Researcher: Which surface does the binder cover on MCUb, the regulatory subunit of the calcium uniporter?

The target sequence is: QVLCVKLCESLKCYQAHLYSTVAPPDEVTVSYRHGLPLITLTLPSRNERCQFVVKPMLSTVGSFLQDVQNEDKGVKNAAIFTADGSEIATSTLMGFLLMNDFKLVINKITYDVQCP

The starting minibinder is: SKLEKILKGSDPELVDFLKALFAAAKEEFKEKNKNGSYTSEELSKLFKQIARKRQKPFMNFLKKYPEPKSDKYFEIFVLYKKEARKEAIKEILQ

In silico complex, binder last:
Amino acid sequence: QVLCVKLCESLKCYQAHLYSTVAPPDEVTVSYRHGLPLITLTLPSRNERCQFVVKPMLSTVGSFLQDVQNEDKGVKNAAIFTADGSEIATSTLMGFLLMNDFKLVINKITYDVQCP
Amino acid sequence: SKLEKILKGSDPELVDFLKALFAAAKEEFKEKNKNGSYTSEELSKLFKQIARKRQKPFMNFLKKYPEPKSDKYFEIFVLYKKEARKEAIKEILQ
């Protein structure tokens, strides 16, 4: 089960970053905290960084994408592709995804995501 | 070594699995670079491709463990893979 945790990112840090002329807040990253992968992305309608906690053996691509849409109704469509451009089935466990680089597409914008 | 530190205190079955899995990956990596001259970036890409072959066996191995063990073991895999990659590249470039 995906636990969608909207972390209150350091607003002072991100606000300064967001108001900077060199503030590219669109990066999608994967990090690990307390044994769990965290996917960090910017919610398009709210221009707000959000971290999604993912359980690699329980969460699917589909459940993750649904959690993103639930957090921001401005997400009209979302999909995940392999780094070389093949769409990944929504039934795929997130653990399989998170071992590799991948592409996340939200509202026709493609984000290249690096595996750690 | 840093790899041994990552494995310290871990379930022996996991330790044996990871060591065997990445020993095979390291051998394939060395063989594919035997006659080549590569940049660090190219070596990183190659190792990631070789390690991708080990993804399915590892995920299948994890299916027998419930949470929170499966989550912890997944993190150990990610850390081990990253460090194994660094060591394998360092050995080639030295």

Modeller: Its third and fourth helices cover the target's helical Gly95, Phe96 and Met99, neighbouring loops around Met57 and Asn100, and strand residues Tyr32 and Leu36. All structures and changes in binding here are computed, and no measurement confirms them. Each design builds on the best design so far and is compared with it.

Researcher: What do R52A and Q55D do in the binder's third helix? Both original residues hydrogen-bond to target Asn100, and Gln55 also contacts target Phe96 and Met99.

Modeller: Predicted binding is stronger, so both edits are kept. Ala52 hardly reaches Asn100, while Asp55 retains its hydrogen bond and Met99 contact. One short polar partner may suffice for Asn100, though neither edit can take sole credit.

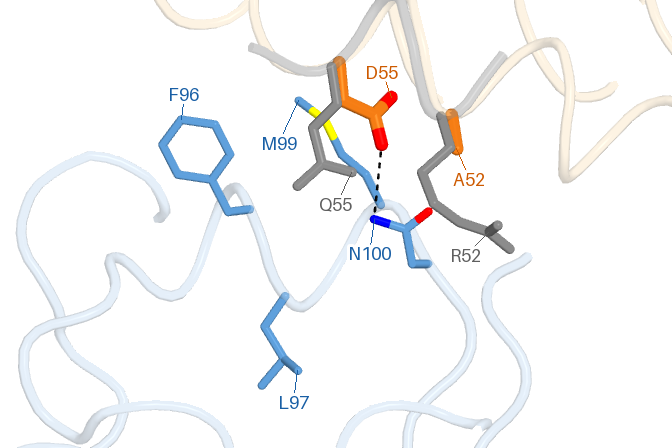
Q55D and R52A near target Phe96, Met99 and Asn100, with old side chains gray, new ones orange and target residues blue. These views use one predicted model apiece and draw its polar contacts as dashes; only those that persist from model to model count as bonds in the text.

Researcher: And K48R with E67L? Lys48 forms a salt bridge with target Asp101, and loop residue Glu67 forms one with target Lys55.

Modeller: That design scores far below the best design so far. Arg48 preserves its bridge, but Leu67 rests on target Leu58 instead. Losing that charge pair is a plausible cause.

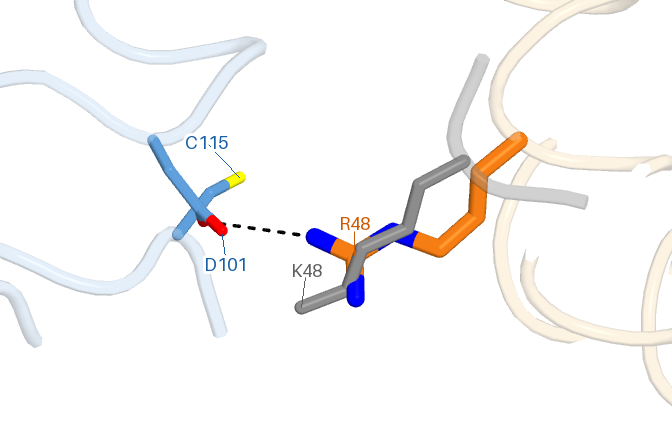
K48R beside target Asp101 and Cys115.

Researcher: What about D71L? Asp71, in the fourth helix, lies against target Leu36.

Modeller: The modelled interaction gets much stronger, and the edit carries forward. Leu71 settles on target Pro56. This nonpolar patch probably suits leucine better than a carboxylate, which is costly to pull out of water.

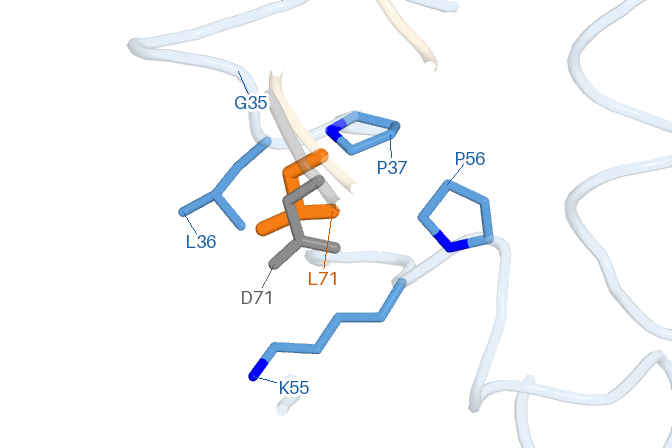
D71L among target Leu36, Pro37, Lys55 and Pro56.

Researcher: How does D55E fare? Asp55 touches target Met99 and hydrogen-bonds to target Asn100.

Modeller: It is predicted to be highly damaging, with no reliable placement of the binder. The extra carbon may push the charge into a less suitable spot.

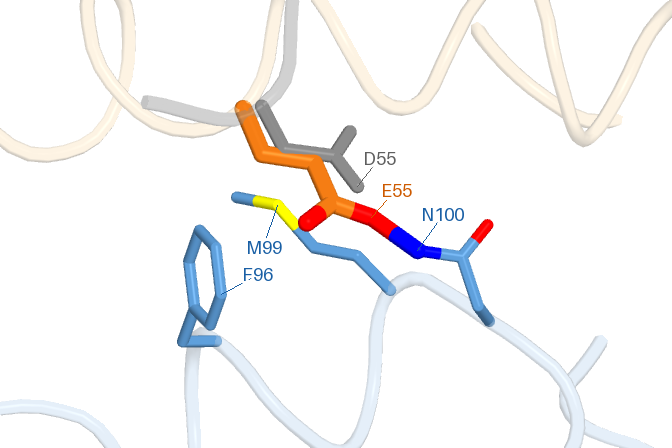
D55E near target Phe96, Met99 and Asn100.

Researcher: What of F74L and F77Y? Phe74 sits among target Tyr32, Pro56, Gly95, Leu98 and Met99, while Phe77 leans on Met99.

Modeller: Predicted binding is much weaker, and the complex becomes uncertain. Leucine may underfill the space, or tyrosine's hydroxyl may fit poorly.

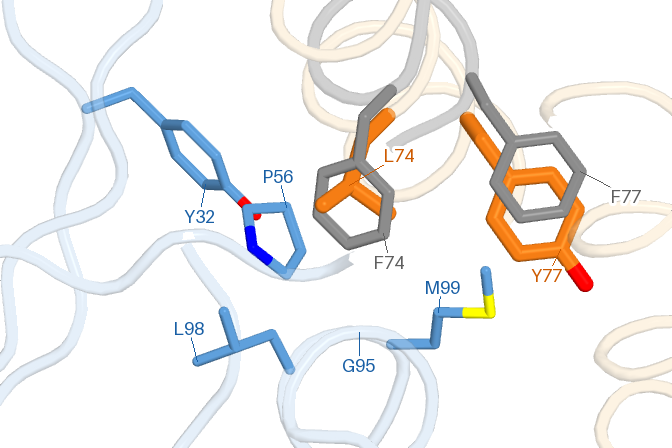
F74L and F77Y with target Tyr32, Pro56, Gly95 and Met99.

Researcher: Suppose F74Q comes with E75L, replacing that same ring and a glutamate lying against target Tyr32?

Modeller: The pair scores far below the best design so far and yields no dependable pose. Polar glutamine probably suits the ring's greasy surroundings poorly, though either edit could be responsible.

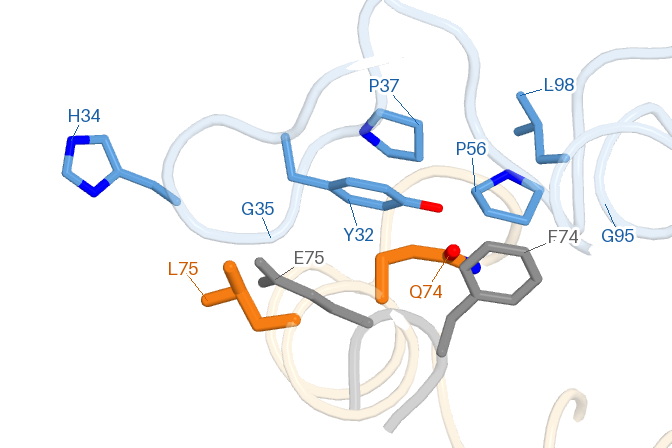
F74Q and E75L, laid onto the earlier pose, near target Tyr32, Gly35 and Pro56.

Researcher: And D55L with L71Q? Asp55 contacts target Met99 and Asn100, and Leu71 covers target Pro56.

Modeller: The modelled interaction gets much weaker. Leu55 meets target Gly95, Phe96 and Met99 but cannot hydrogen-bond to Asn100, and Gln71 only grazes target Leu36 and Lys55. Binder Met59 also loses contacts, so the damage may spread beyond the edited sites.

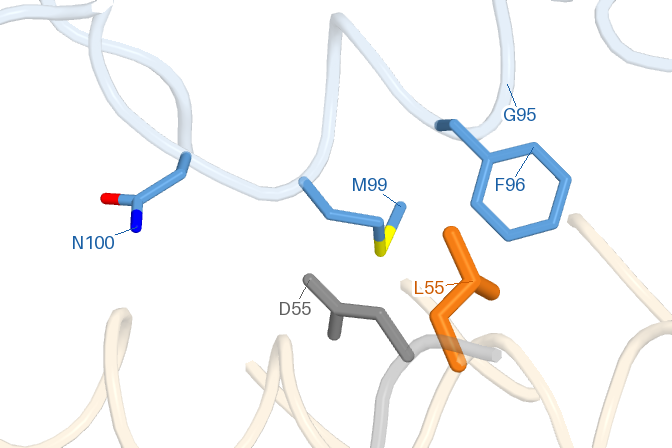
D55L beside target Gly95, Phe96, Met99 and Asn100.

Researcher: What happens with K56Q and P66S? Lys56 just brushes target Phe96, and Pro66, in the loop, has no lasting target contact.

Modeller: The pair is predicted to be advantageous, and both edits stay. Gln56 rests on Phe96, Ser66 remains clear of the target, and binder Lys81 gains a hydrogen bond to target Asn100. A neutral side chain may suit the ring better, or the loop may relax.

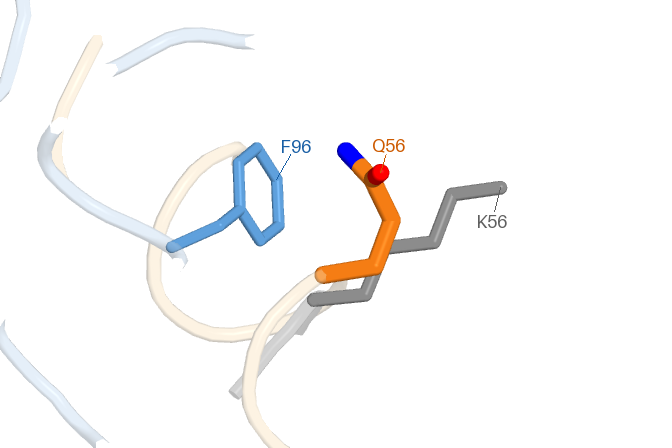
K56Q next to target Phe96.

Researcher: What does E75A do, given that Glu75 lies against target Tyr32?

Modeller: Predicted binding is far weaker, with no trustworthy arrangement of the chains. Alanine may be too short to support that contact.

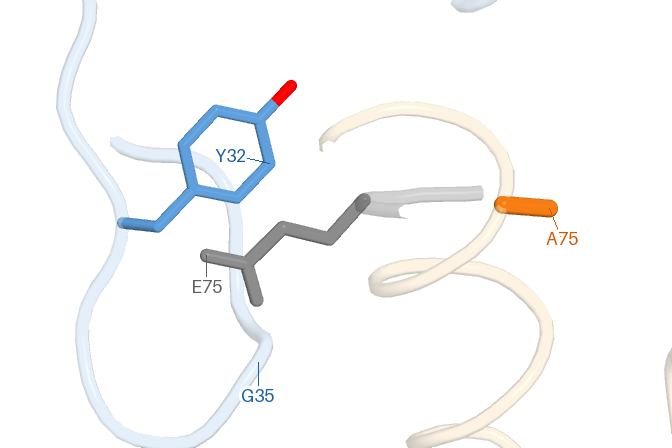
E75A, laid onto the earlier pose, near target Tyr32 and Gly35.

Researcher: And E75D, at the same Tyr32 contact?

Modeller: It too scores far below the best design so far, without a settled pose. Aspartate keeps the charge, so glutamate's reach probably matters.

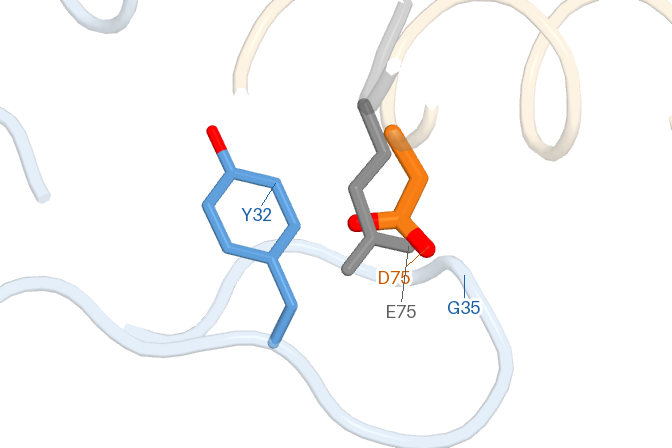
E75D near target Tyr32 and Gly35.

Researcher: How about K63E? Lys63, in the third helix, scarcely touches target Met57.

Modeller: It is predicted to be tolerated, with essentially no change, and is not carried forward. Glu63 is just as peripheral, which probably explains why reversing the charge matters little.

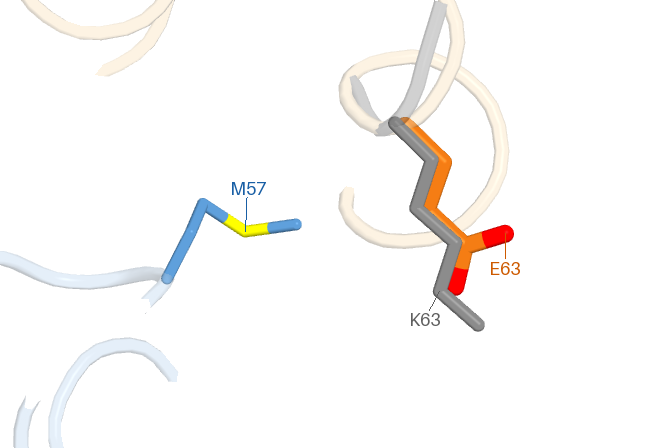
K63E near target Met57.

Researcher: What about Q56V with E67V? Gln56 contacts target Phe96, and Glu67 pairs with target Lys55.

Modeller: The modelled interaction gets far weaker, and the binder's position is unresolved. Valine cannot form the salt bridge, and its branching may also strain the helix at position 56.

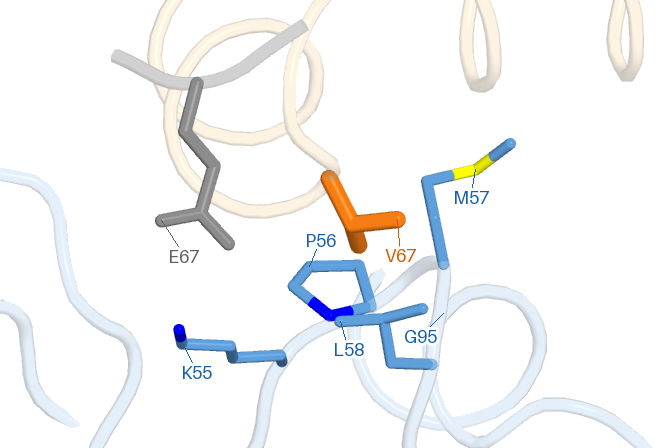
E67V, laid onto the earlier pose, near target Lys55, Pro56 and Leu58.

Researcher: And R54Y with K81R? Arg54 has no regular target contact, while Lys81 hydrogen-bonds to target Asn100 and the backbone of target Met99.

Modeller: Predicted binding is weaker. Tyr54 stays off the target, and Arg81 keeps the backbone bond but loses Asn100. Its broader tip may fit less well.

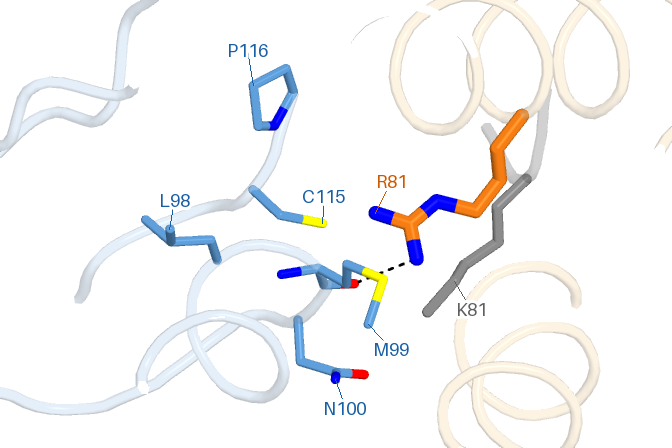
K81R among target Met99, Asn100, Cys115 and Pro116.

Researcher: What follows from L62R and F74D? Leu62 rests on target Met57, and Phe74 occupies the patch between target Tyr32 and Met99.

Modeller: They are predicted to be severely damaging, leaving no credible pose. Both put charges on nonpolar surface, where burial is probably costly.

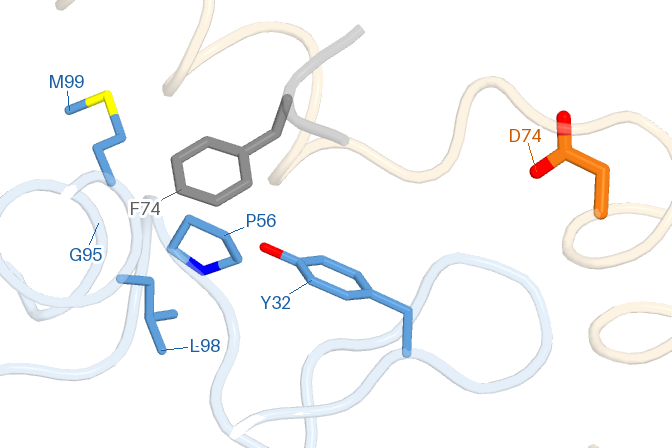
F74D, laid onto the earlier pose, among target Tyr32, Pro56, Gly95 and Met99.

Researcher: Suppose K81R comes with Q94N? Lys81 bonds to target Met99 and Asn100, while the binder's terminal Gln94 makes no steady contact.

Modeller: This scores far below the best design so far. Arg81 again loses Asn100, binder Val78 again leaves Met99, and Asn94 stays away from the target. The contacts don't explain why this drop is larger.

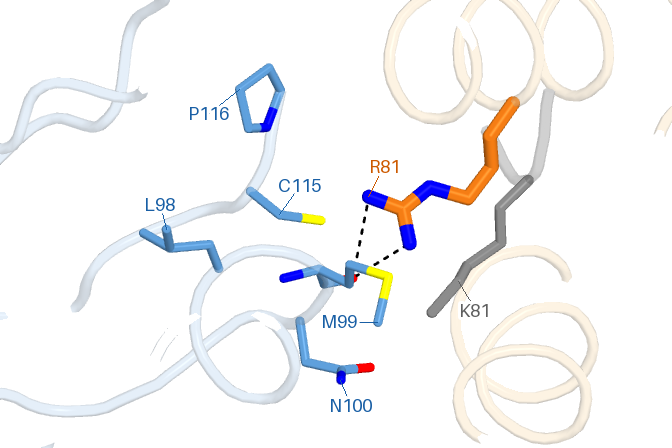
K81R beside target Leu98, Met99 and Asn100.

Researcher: And L18I with E75A? Leu18, in the second helix, lies off the interface, while Glu75 meets target Tyr32.

Modeller: Predicted binding is much weaker, and no clear pose emerges. E75A does this alone, so little can be inferred about Ile18.

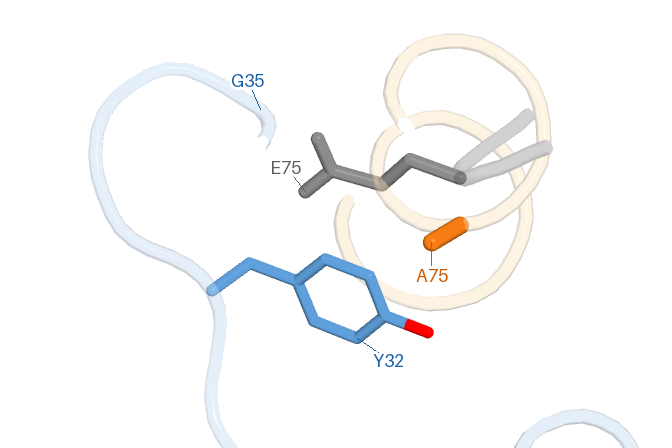
E75A, laid onto the earlier pose, beside target Tyr32 and Gly35.

Researcher: How do K48N and D55T fare? Lys48 pairs with target Asp101, and Asp55 contacts target Phe96, Met99 and Asn100.

Modeller: The modelled interaction gets much weaker. Asn48 loses the bridge and merely skims target Cys115, while Thr55 keeps its packing but loses the Asn100 hydrogen bond. Both polar losses may contribute.

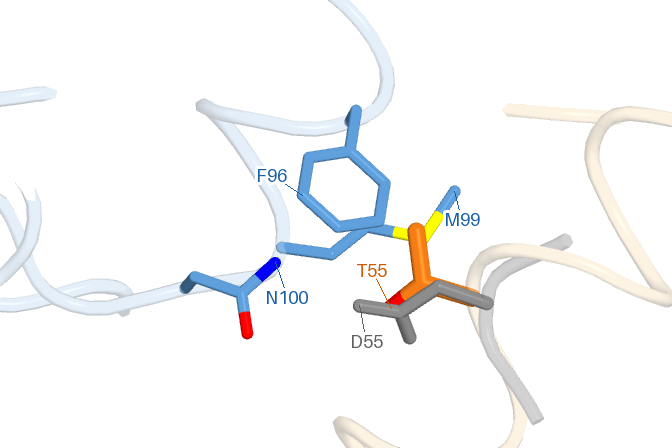
D55T near target Phe96, Met99 and Asn100.

Researcher: What about M59A with K63L? Met59 spans target Met57, Leu93, Gly95, Phe96 and Met99, while Lys63 only brushes Met57.

Modeller: The pair is predicted to be very damaging, with no convincing complex. Since position 63 accepts glutamate, the cavity left by removing methionine is the likelier cause.

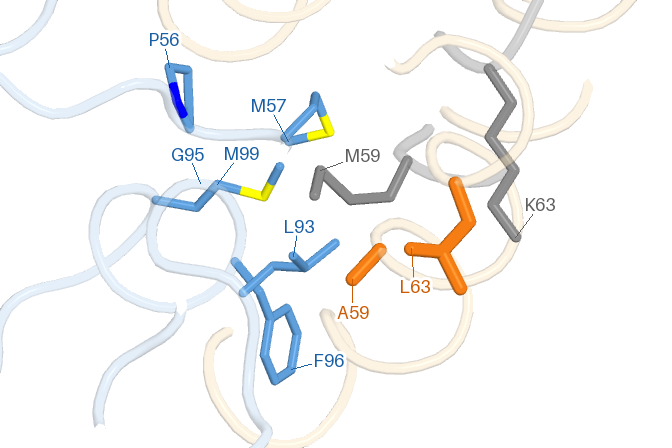
M59A and K63L, laid onto the earlier pose, near target Met57, Leu93, Phe96 and Met99.

Researcher: And E67I with E75R? These glutamates meet target Lys55 and Tyr32, respectively.

Modeller: That scores far below the best design so far, and its docking is uncertain. Isoleucine forfeits the salt bridge and arginine changes both charge and shape, so either could be responsible.

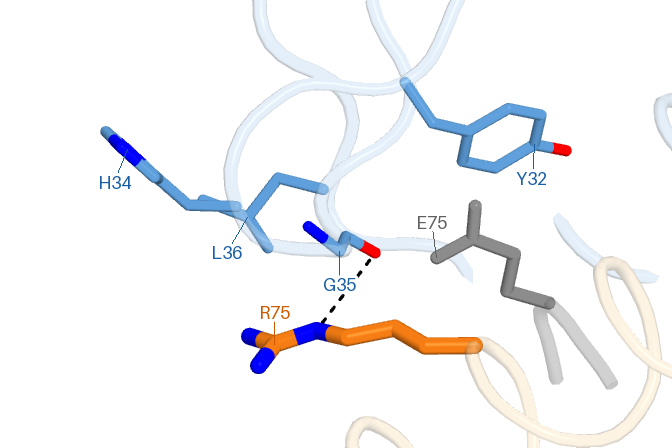
E75R near target Tyr32, His34, Gly35 and Leu36.

Researcher: Which design is best overall?

Modeller: The one carrying R52A, Q55D, K56Q, P66S and D71L. Its predicted binding is far stronger than the starting design's, with a confidently modelled interface.

Its sequence is: SKLEKILKGSDPELVDFLKALFAAAKEEFKEKNKNGSYTSEELSKLFKQIAAKRDQPFMNFLKKYSEPKSLKYFEIFVLYKKEARKEAIKEILQ

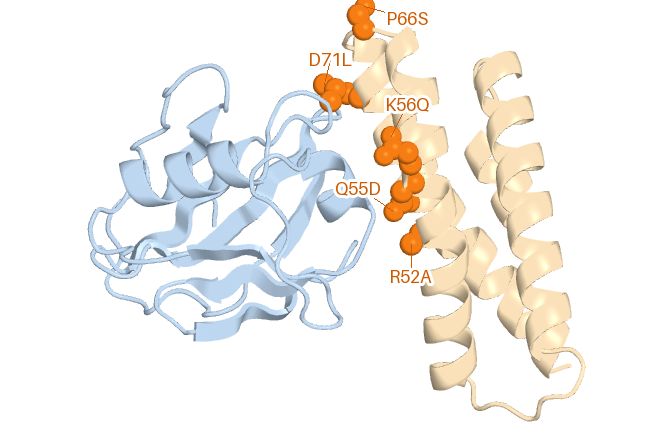
The final complex, with the target pale blue, the binder pale orange and side chains that differ from the start as orange spheres.

Researcher: So what does this target want from a binder?

Modeller: The predictions favor a nonpolar centre: binder Met59 and Phe74 around target Gly95 and Met99, supported by Leu62 and Phe77, with Leu71 on target Leu36 and Pro56. Around it, they favor precisely sized polar residues: binder Asp55 and Lys81 at target Asn100, Glu75 against target Tyr32, and Gln56 on target Phe96. The best design also keeps two salt bridges, binder Lys48 to target Asp101 and binder Glu67 to target Lys55.

They argue against lengthening Asp55, shortening Glu75 or returning aspartate to position 71. Shrinking or charging the central residues and removing the salt bridges also look unfavorable, though that evidence comes from paired edits.